# Designing a nanobody against prefoldin subunit beta

A helical glutamate, met by both arginines and aromatic rings from the binder, is the most distinctive residue of this site on prefoldin subunit beta from Pyrobaculum neutrophilum. The binder is a nanobody of 121 residues. All structures and binding outcomes here are computed rather than measured.

Target sequence: MAQIPPSLQDLVNRFNQAQAQLQSVLLRKQQYEAELKEVEKALAEIEKLPQDAKIYKSVGNFLIPQTKDAALQELKERKELLELHAKTLTRQESMLREQIDKLRDEINKELGKLRGGAQEAAKGGS

Starting nanobody: DVQLVESGGGLVQPGGSLRLSCAASGFIDDIYRMGWFRQAPGKEREFIGSIFVSVNIIFYAVSEKGRFTISRDNSKNTLYLQMNSLRPEDTAVYYCAARPFSDTPPYEWYWGQGTLVTVSS

Co-folded model of the target and the binder:
């Protein structure tokens, strides 16, 4: 068991790559969901402000005046975009989980072929 | 837990300027809104303005007359209050405040210790 056949090594490499991709997708999804929560809190609080509230958008070193309605419209559009991104990442997550499951099955089959002779003696596969 | 530490207060002449800083530390990813308040002796705590952190929207109290500017350093967790054309009636303890996502009860402000600004006539 010192060496893994090239075909099994390829499957393990693809499995590890898919796992890394899934972790990246989950991290990005968490980031969009966190920003979505922030936008929802801001919408709820700004909705309650007077119509003539002094609101500014900070862009770099500039403060740009905004009406309440303009601020709400921009935040609602941002919310919709964040929801779309989260939905796309959920779809990517499902596809990667399916790919990982298939690769796991293939690895188990190849390990079964090797295990008939070698793995029993070594007692230590990964 | 989030900790807020204000600095920059002191004695200033009427017409002068001060810049207050508020450093946030601890579980800062939980903060969605930061703001400035002040409390003059014998008065209620008065809202000055705040920023919604991730969306960079700043809101000032309706009573604010444009002498104060709120800003935030994106590379640091530091909120600033620039105060210009200071008047004796601006004498107060100035507080930094934050609202976390884990607000129980909801919409509760978490407060710093305050920094004293004295404007002597």
């Amino acid at each position: 068991m010192a060496q893994i056949p090239p075909s099994l090594q390829d499957l393990v490499n693809r499995f590890n790559q898919a796992q890394a991709q899934l972790q990246s997708v989950l991290l990005r999804k968490q980031q969009y969901e966190a920003e979505l929560k922030e936008v929802e809190k801001a919408l709820a609080e700004i909705e309650k402000l007077p119509q003539d509230a002094k609101i500014y958008k900070s862009v770099g070193n500039f403060l740009i005046p905004q009406t309440k309605d303009a601020a709400l419209q921009e935040l609602k559009e941002r919310k919709e975009l964040l929801e779309l991104h989260a939905k796309t990442l959920t779809r990517q997550e499902s596809m990667l989980r399916e790919q990982i499951d298939k690769l796991r099955d293939e690895i188990n089959k190849e390990l079964g072929k090797l295990r008939g002779g070698a793995q029993e003696a070594a007692k230590g596969g990964s | 837990d989030v900790q807020l530490v204000e600095s920059g207060g002191g004695l200033v002449q009427p017409g002068g300027s001060l810049r207050l800083s508020c450093a946030a530390s601890g579980f800062i990813d939980d903060i969605y809104r930061m703001g400035w308040f002040r409390q003059a002796p014998g008065k209620e705590r008065e809202f000055i303005g705040s920023i919604f952190v991730s969306v960079n929207i700043i809101f000032y109290a309706v009573s604010e007359k444009g002498r104060f500017t709120i800003s935030r350093d994106n590379s640091k967790n530091t909120l600033y209050l620039q105060m210009n054309s200071l008047r004796p009636e601006d004498t107060a303890v100035y507080y930094c405040a934050a609202r976390p996502f884990s607000d129980t009860p909801p919409y509760e402000w978490y407060w710093g210790q305050g920094t004293l600004v004295t404007v002597s006539s």

Numbering runs sequentially along each chain, not by an antibody scheme, making that glutamate Glu45. Nearby, the binder's CDR2 and adjoining framework pair backbone to backbone with a target strand. Every swap is made in the parent, meaning the best binder design so far.

## R33I

Binder Arg33, in CDR1, forms a salt bridge with target Glu45. The binder with R33I is predicted to be a weaker hit than the parent and is dropped. It has no reliable pose, but isoleucine cannot pair with a charge, which probably explains the loss.

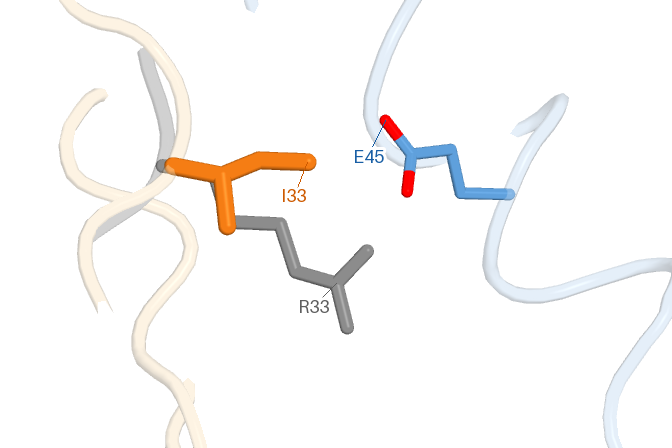
R33I overlaid on the parent's pose beside target Glu45, with the old side chain gray, the new one orange and the target's residues blue. These views use one predicted model apiece and draw its polar contacts as dashes; the text counts only contacts that most of the models share.

## R99N and Y107W

In CDR3, Arg99 also forms a salt bridge with target Glu45, and Tyr107 rests against that glutamate. This mutant behaves as a compromised binder in the prediction, so the parent stays. Its placement is uncertain. Losing the charge is a plausible cause, though the larger ring could also contribute.

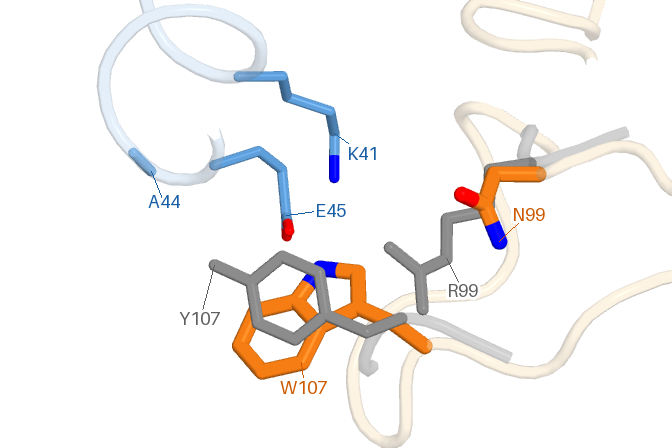
R99N and Y107W with target Lys41, Ala44 and Glu45.

## F52A and F59I

In CDR2, Phe52 lies against target Ala42, Glu45 and Ile46, while binder Phe59 touches target Leu49 and Ala53. Predicted binding trails that of the parent, and neither swap is kept. No dependable structure emerges. Both swaps shrink hydrophobic side chains, so either may leave nonpolar surface uncovered.

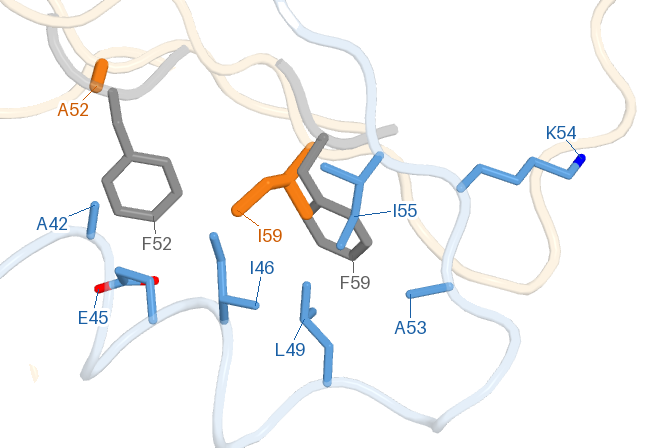
F52A and F59I with target Ala42, Glu45, Ile46, Leu49, Ala53, Lys54 and Ile55.

## Y32Q and Y107N

Tyr32 of CDR1 leans on target Lys41 and Glu45 and hydrogen-bonds to the latter, which binder Tyr107 also touches. The computed affinity falls below the parent's, and the pair is discarded. The new contacts are unclear, but smaller amides may cover the helix less well than rings do.

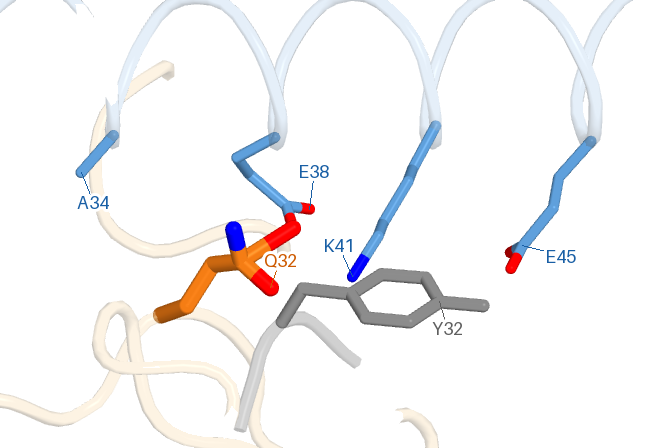
Y32Q with target Ala34, Glu38, Lys41 and Glu45.

## F101L

Phe101 of CDR3 sits against target Lys37, Glu38 and Lys41. The binder with F101L is a stronger predicted hit and becomes the parent.

Leu101 still touches target Lys37 and Glu38. Elsewhere, binder Tyr32 gains contact with target Glu38, and binder Asn56 settles against target Ser58. Leucine may fit the carbon stems of the charged side chains more easily than a rigid ring, letting other loops draw closer.

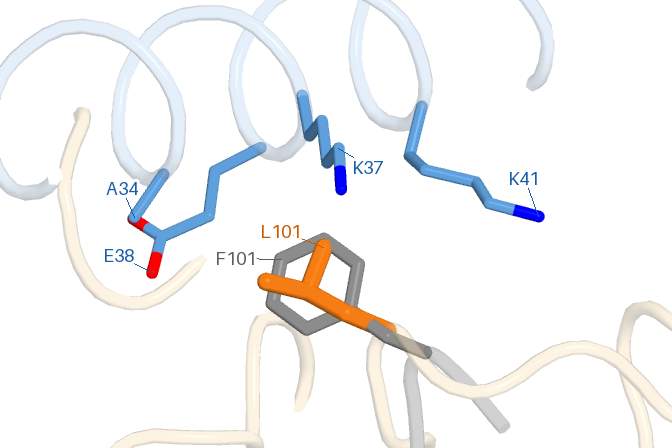
F101L with target Ala34, Lys37, Glu38 and Lys41.

## V55T

Val55 of CDR2 makes hydrophobic contact with target Leu75. The mutant is modelled as a severely compromised binder and is set aside. It cannot be placed with confidence. Threonine has nearly the shape of valine, so the likely cost is a hydroxyl that finds no good partner in this parent.

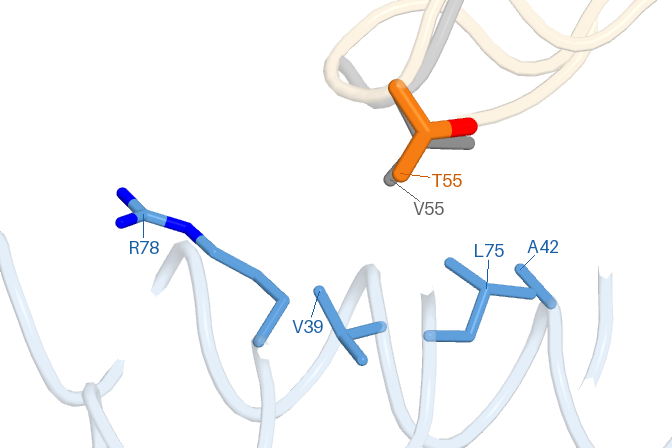
V55T with target Val39, Ala42, Leu75 and Arg78.

## S54R and V55T

Ser54 of CDR2 touches and hydrogen-bonds to target Glu38, while binder Val55 rests on target Leu75. Predicted binding by the double mutant surpasses that of the parent, and both swaps go forward.

Arg54 stretches along target Ala34, Glu35 and Glu38, making a salt bridge and a backbone hydrogen bond to Glu38. Binder Thr55 bonds to the same glutamate through both backbone and side chain. Binder Phe52 gains target Glu38 but loses Ile46, and binder Leu101 reaches target Ala34. Binder Tyr32 loses its hydrogen bond to target Glu45, and binder Phe59 leaves target Ala53.

This mutant differs from the previous one only by S54R, so the arginine accounts for the rescue, perhaps by seating the loop where the hydroxyl finds a partner. A swap's value can depend on its neighbors.

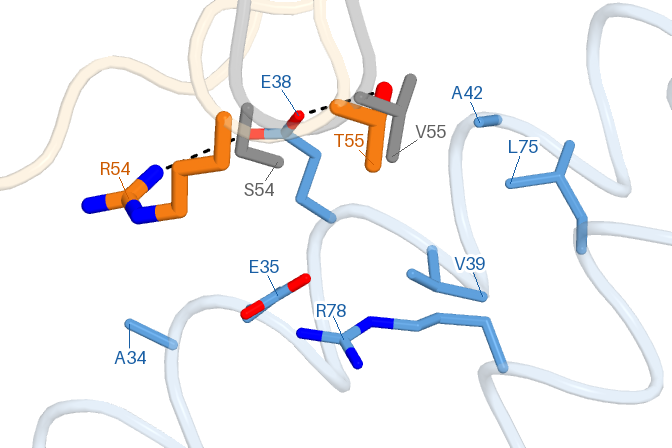
S54R and V55T with target Ala34, Glu35, Glu38, Val39, Ala42, Leu75 and Arg78.

## R54Y

Binder Arg54 lies along target Ala34 and Glu35 and pairs with Glu38. The expected affinity with R54Y falls far short of the parent's, so arginine stays. There is no trustworthy pose, but a neutral ring presumably cannot replace a positive charge on this acidic patch.

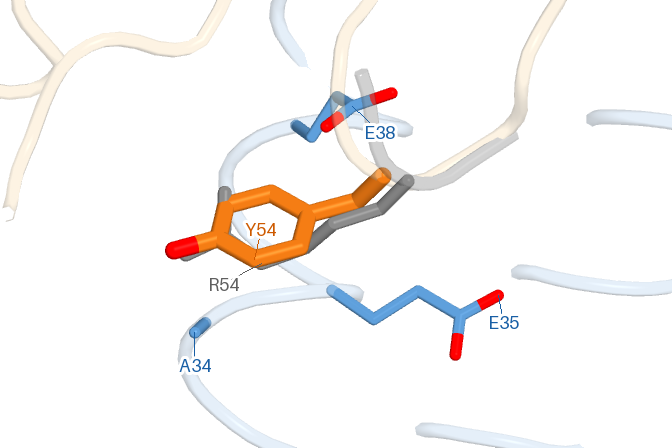
R54Y with target Ala34, Glu35 and Glu38.

## N56D

Asn56 of CDR2 touches target Ser58, and their backbones share a hydrogen bond. The binder with N56D is a far weaker predicted hit and is dropped. Asp56 keeps the same contacts, so they do not explain the result. Added negative charge near the target's glutamates is one possibility.

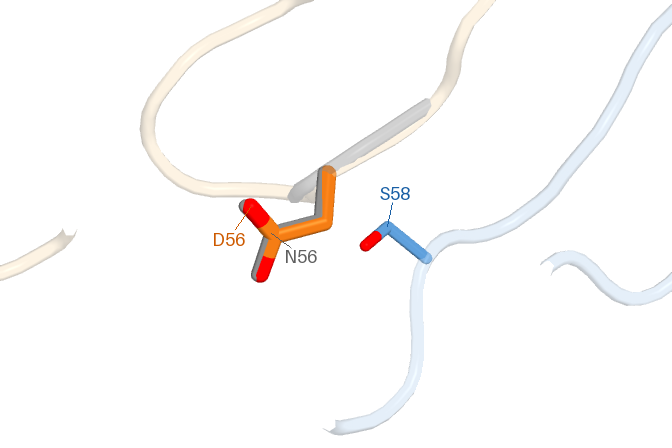
N56D with target Ser58.

## F59S and L101F

Binder Phe59 touches target Leu49, and binder Leu101 now meets target Ala34, Lys37 and Lys41. In the calculation, this mutant behaves as a badly compromised binder, and the parent stands. Its geometry is unresolved. Serine probably gives up hydrophobic contact, and L101F reverses an earlier gain, but their shares cannot be separated.

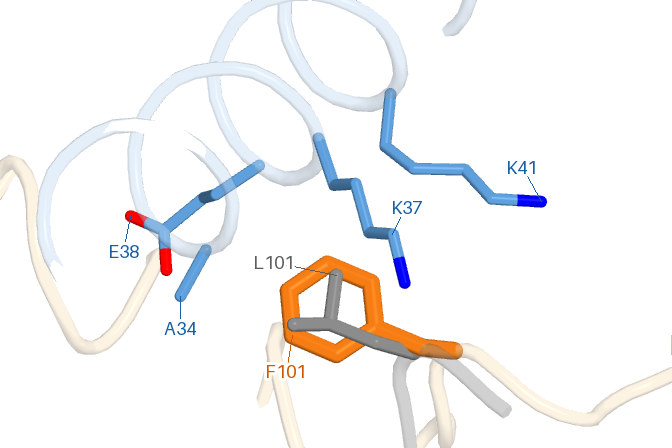
L101F with target Ala34, Lys37, Glu38 and Lys41.

## T55G

Binder Thr55 holds target Glu38 through backbone and side-chain hydrogen bonds. Computed binding by the mutant lags far behind the parent's, so threonine remains. No reliable complex results. Glycine removes the hydroxyl and may also loosen the loop.

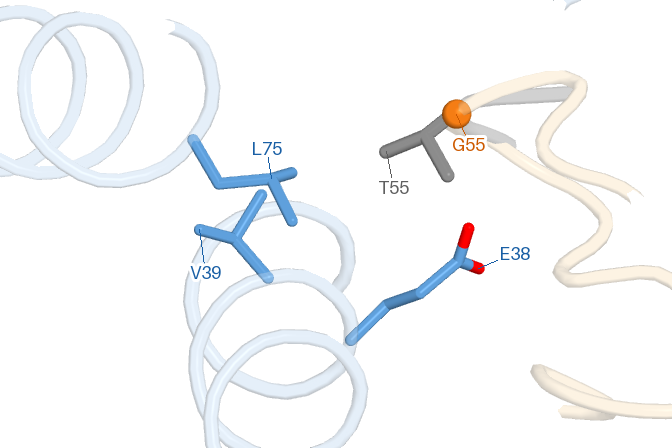
T55G overlaid on the parent's pose, with target Glu38, Val39 and Leu75.

## T55G and N56G

Binder Thr55 bonds to target Glu38, and binder Asn56 pairs with target Ser58. The predicted affinity is far below the parent's, and neither swap is kept. The binding mode is uncertain, though adjacent glycines may make the loop costly to order. Since T55G alone already does great harm, we learn little about N56G.

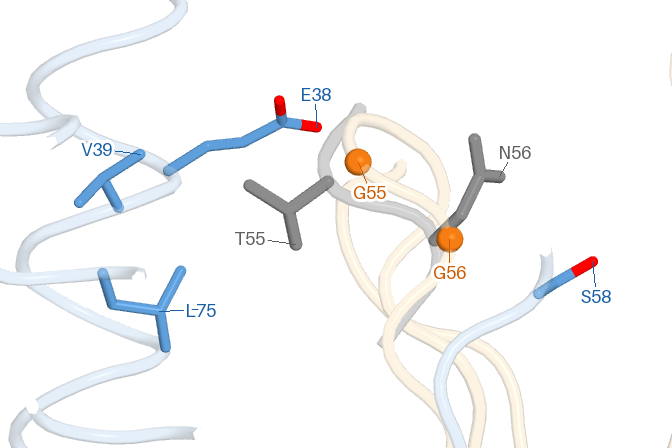
T55G and N56G with target Glu38, Val39, Ser58 and Leu75.

## F52Y

Binder Phe52 now contacts target Glu38, Ala42 and Glu45. The binder with F52Y is predicted to be a stronger hit and takes over as the parent.

Tyr52 lies on target Glu38, Ala42 and Ile46 and hydrogen-bonds to Glu45. Binder Tyr32 regains its contact and hydrogen bond with that glutamate, while binder Ile57 loses touch with target Ile46. The likely advantage is that tyrosine keeps the ring while offering a hydroxyl to a nearby carboxylate.

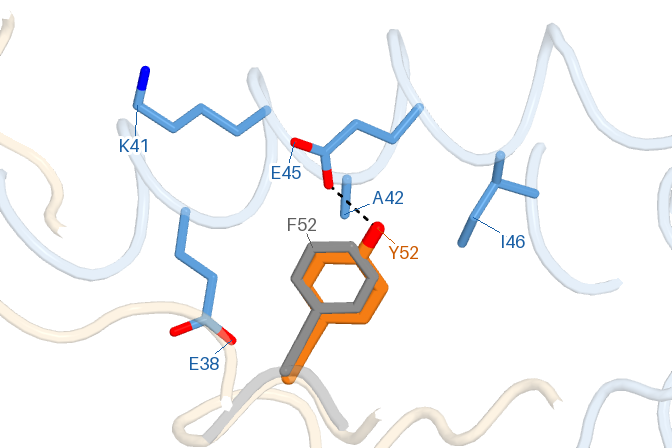
F52Y with target Glu38, Lys41, Ala42, Glu45 and Ile46.

## R33F and N56W

Binder Arg33 pairs with the charge of target Glu45, and binder Asn56 with the backbone of target Ser58. The mutant is modelled as a greatly impaired binder and is discarded. It yields no convincing pose. As with R33I, the missing salt bridge is a suspect, and tryptophan may also crowd the strand.

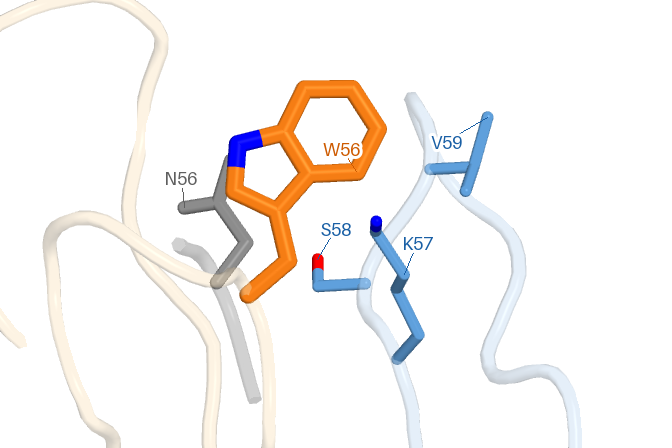
N56W overlaid on the parent's pose, with target Lys57, Ser58 and Val59.

## V53Y and I58Y

In CDR2, Val53 only grazes target Glu38, while binder Ile58 pairs backbone to backbone with target Tyr56. Predicted binding trails that of the parent, which is retained.

Tyr53 still just brushes the glutamate. Binder Tyr58 keeps the pairing and adds contact with target Ser58 and Leu63, and binder Val62 gains a backbone hydrogen bond to target Lys54. These added contacts leave the decline unexplained.

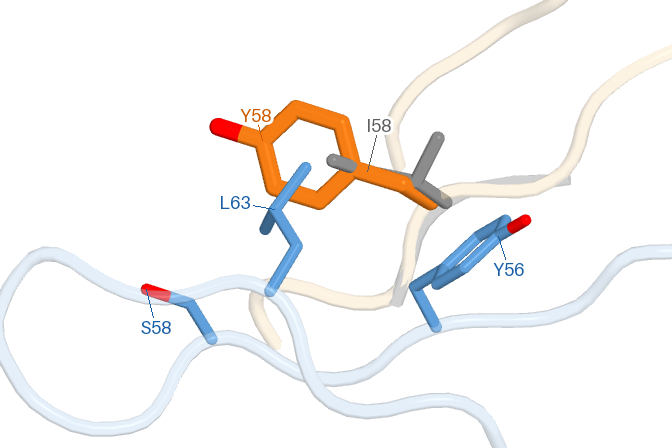
I58Y with target Tyr56, Ser58 and Leu63.

## The resulting design

The best design carries F52Y, S54R, V55T and F101L. It is predicted to bind far better than the starting nanobody, and its interface is modelled with confidence.

Final sequence: DVQLVESGGGLVQPGGSLRLSCAASGFIDDIYRMGWFRQAPGKEREFIGSIYVRTNIIFYAVSEKGRFTISRDNSKNTLYLQMNSLRPEDTAVYYCAARPLSDTPPYEWYWGQGTLVTVSS

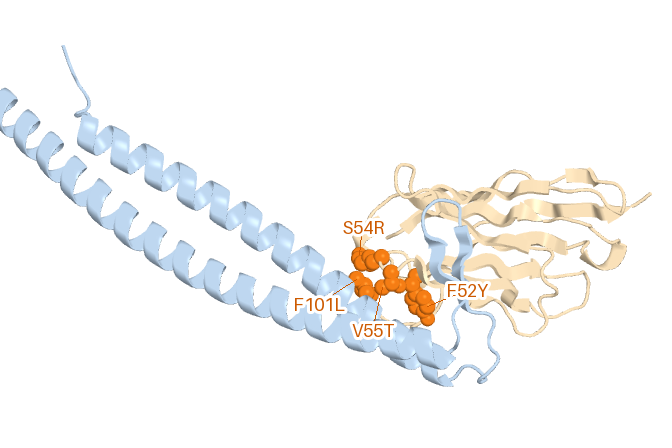
The whole final complex, with the target pale blue, the binder pale orange and the side chains that differ from the start as orange spheres.

## What this target wants from a binder

The predictions favor positive charges and hydrogen-bond donors around the target's Glu45 and Glu38. Binder Arg33, Arg99, Tyr32 and Tyr52 serve the former, and binder Arg54 and Thr55 the latter, with threonine favored only alongside that arginine. At binder position 101, leucine suits the helix better than phenylalanine.

In the favored model, binder Asn56, Ile58 and Tyr60 pair with the backbone of target Ser58, Tyr56 and Lys54. Hydrophobic side chains complete the interface, with binder Ile57 on target Leu75 and binder Phe59 on target Ile46, Leu49 and Ile55.

On the binder, the predictions argue against removing the interface arginines, or placing aspartate at 56 or glycine at 55. Less firmly, because the swaps come in pairs, they also disfavor giving up the rings at 32, 52 and 59 or adding bulky ones at 53, 56 and 58.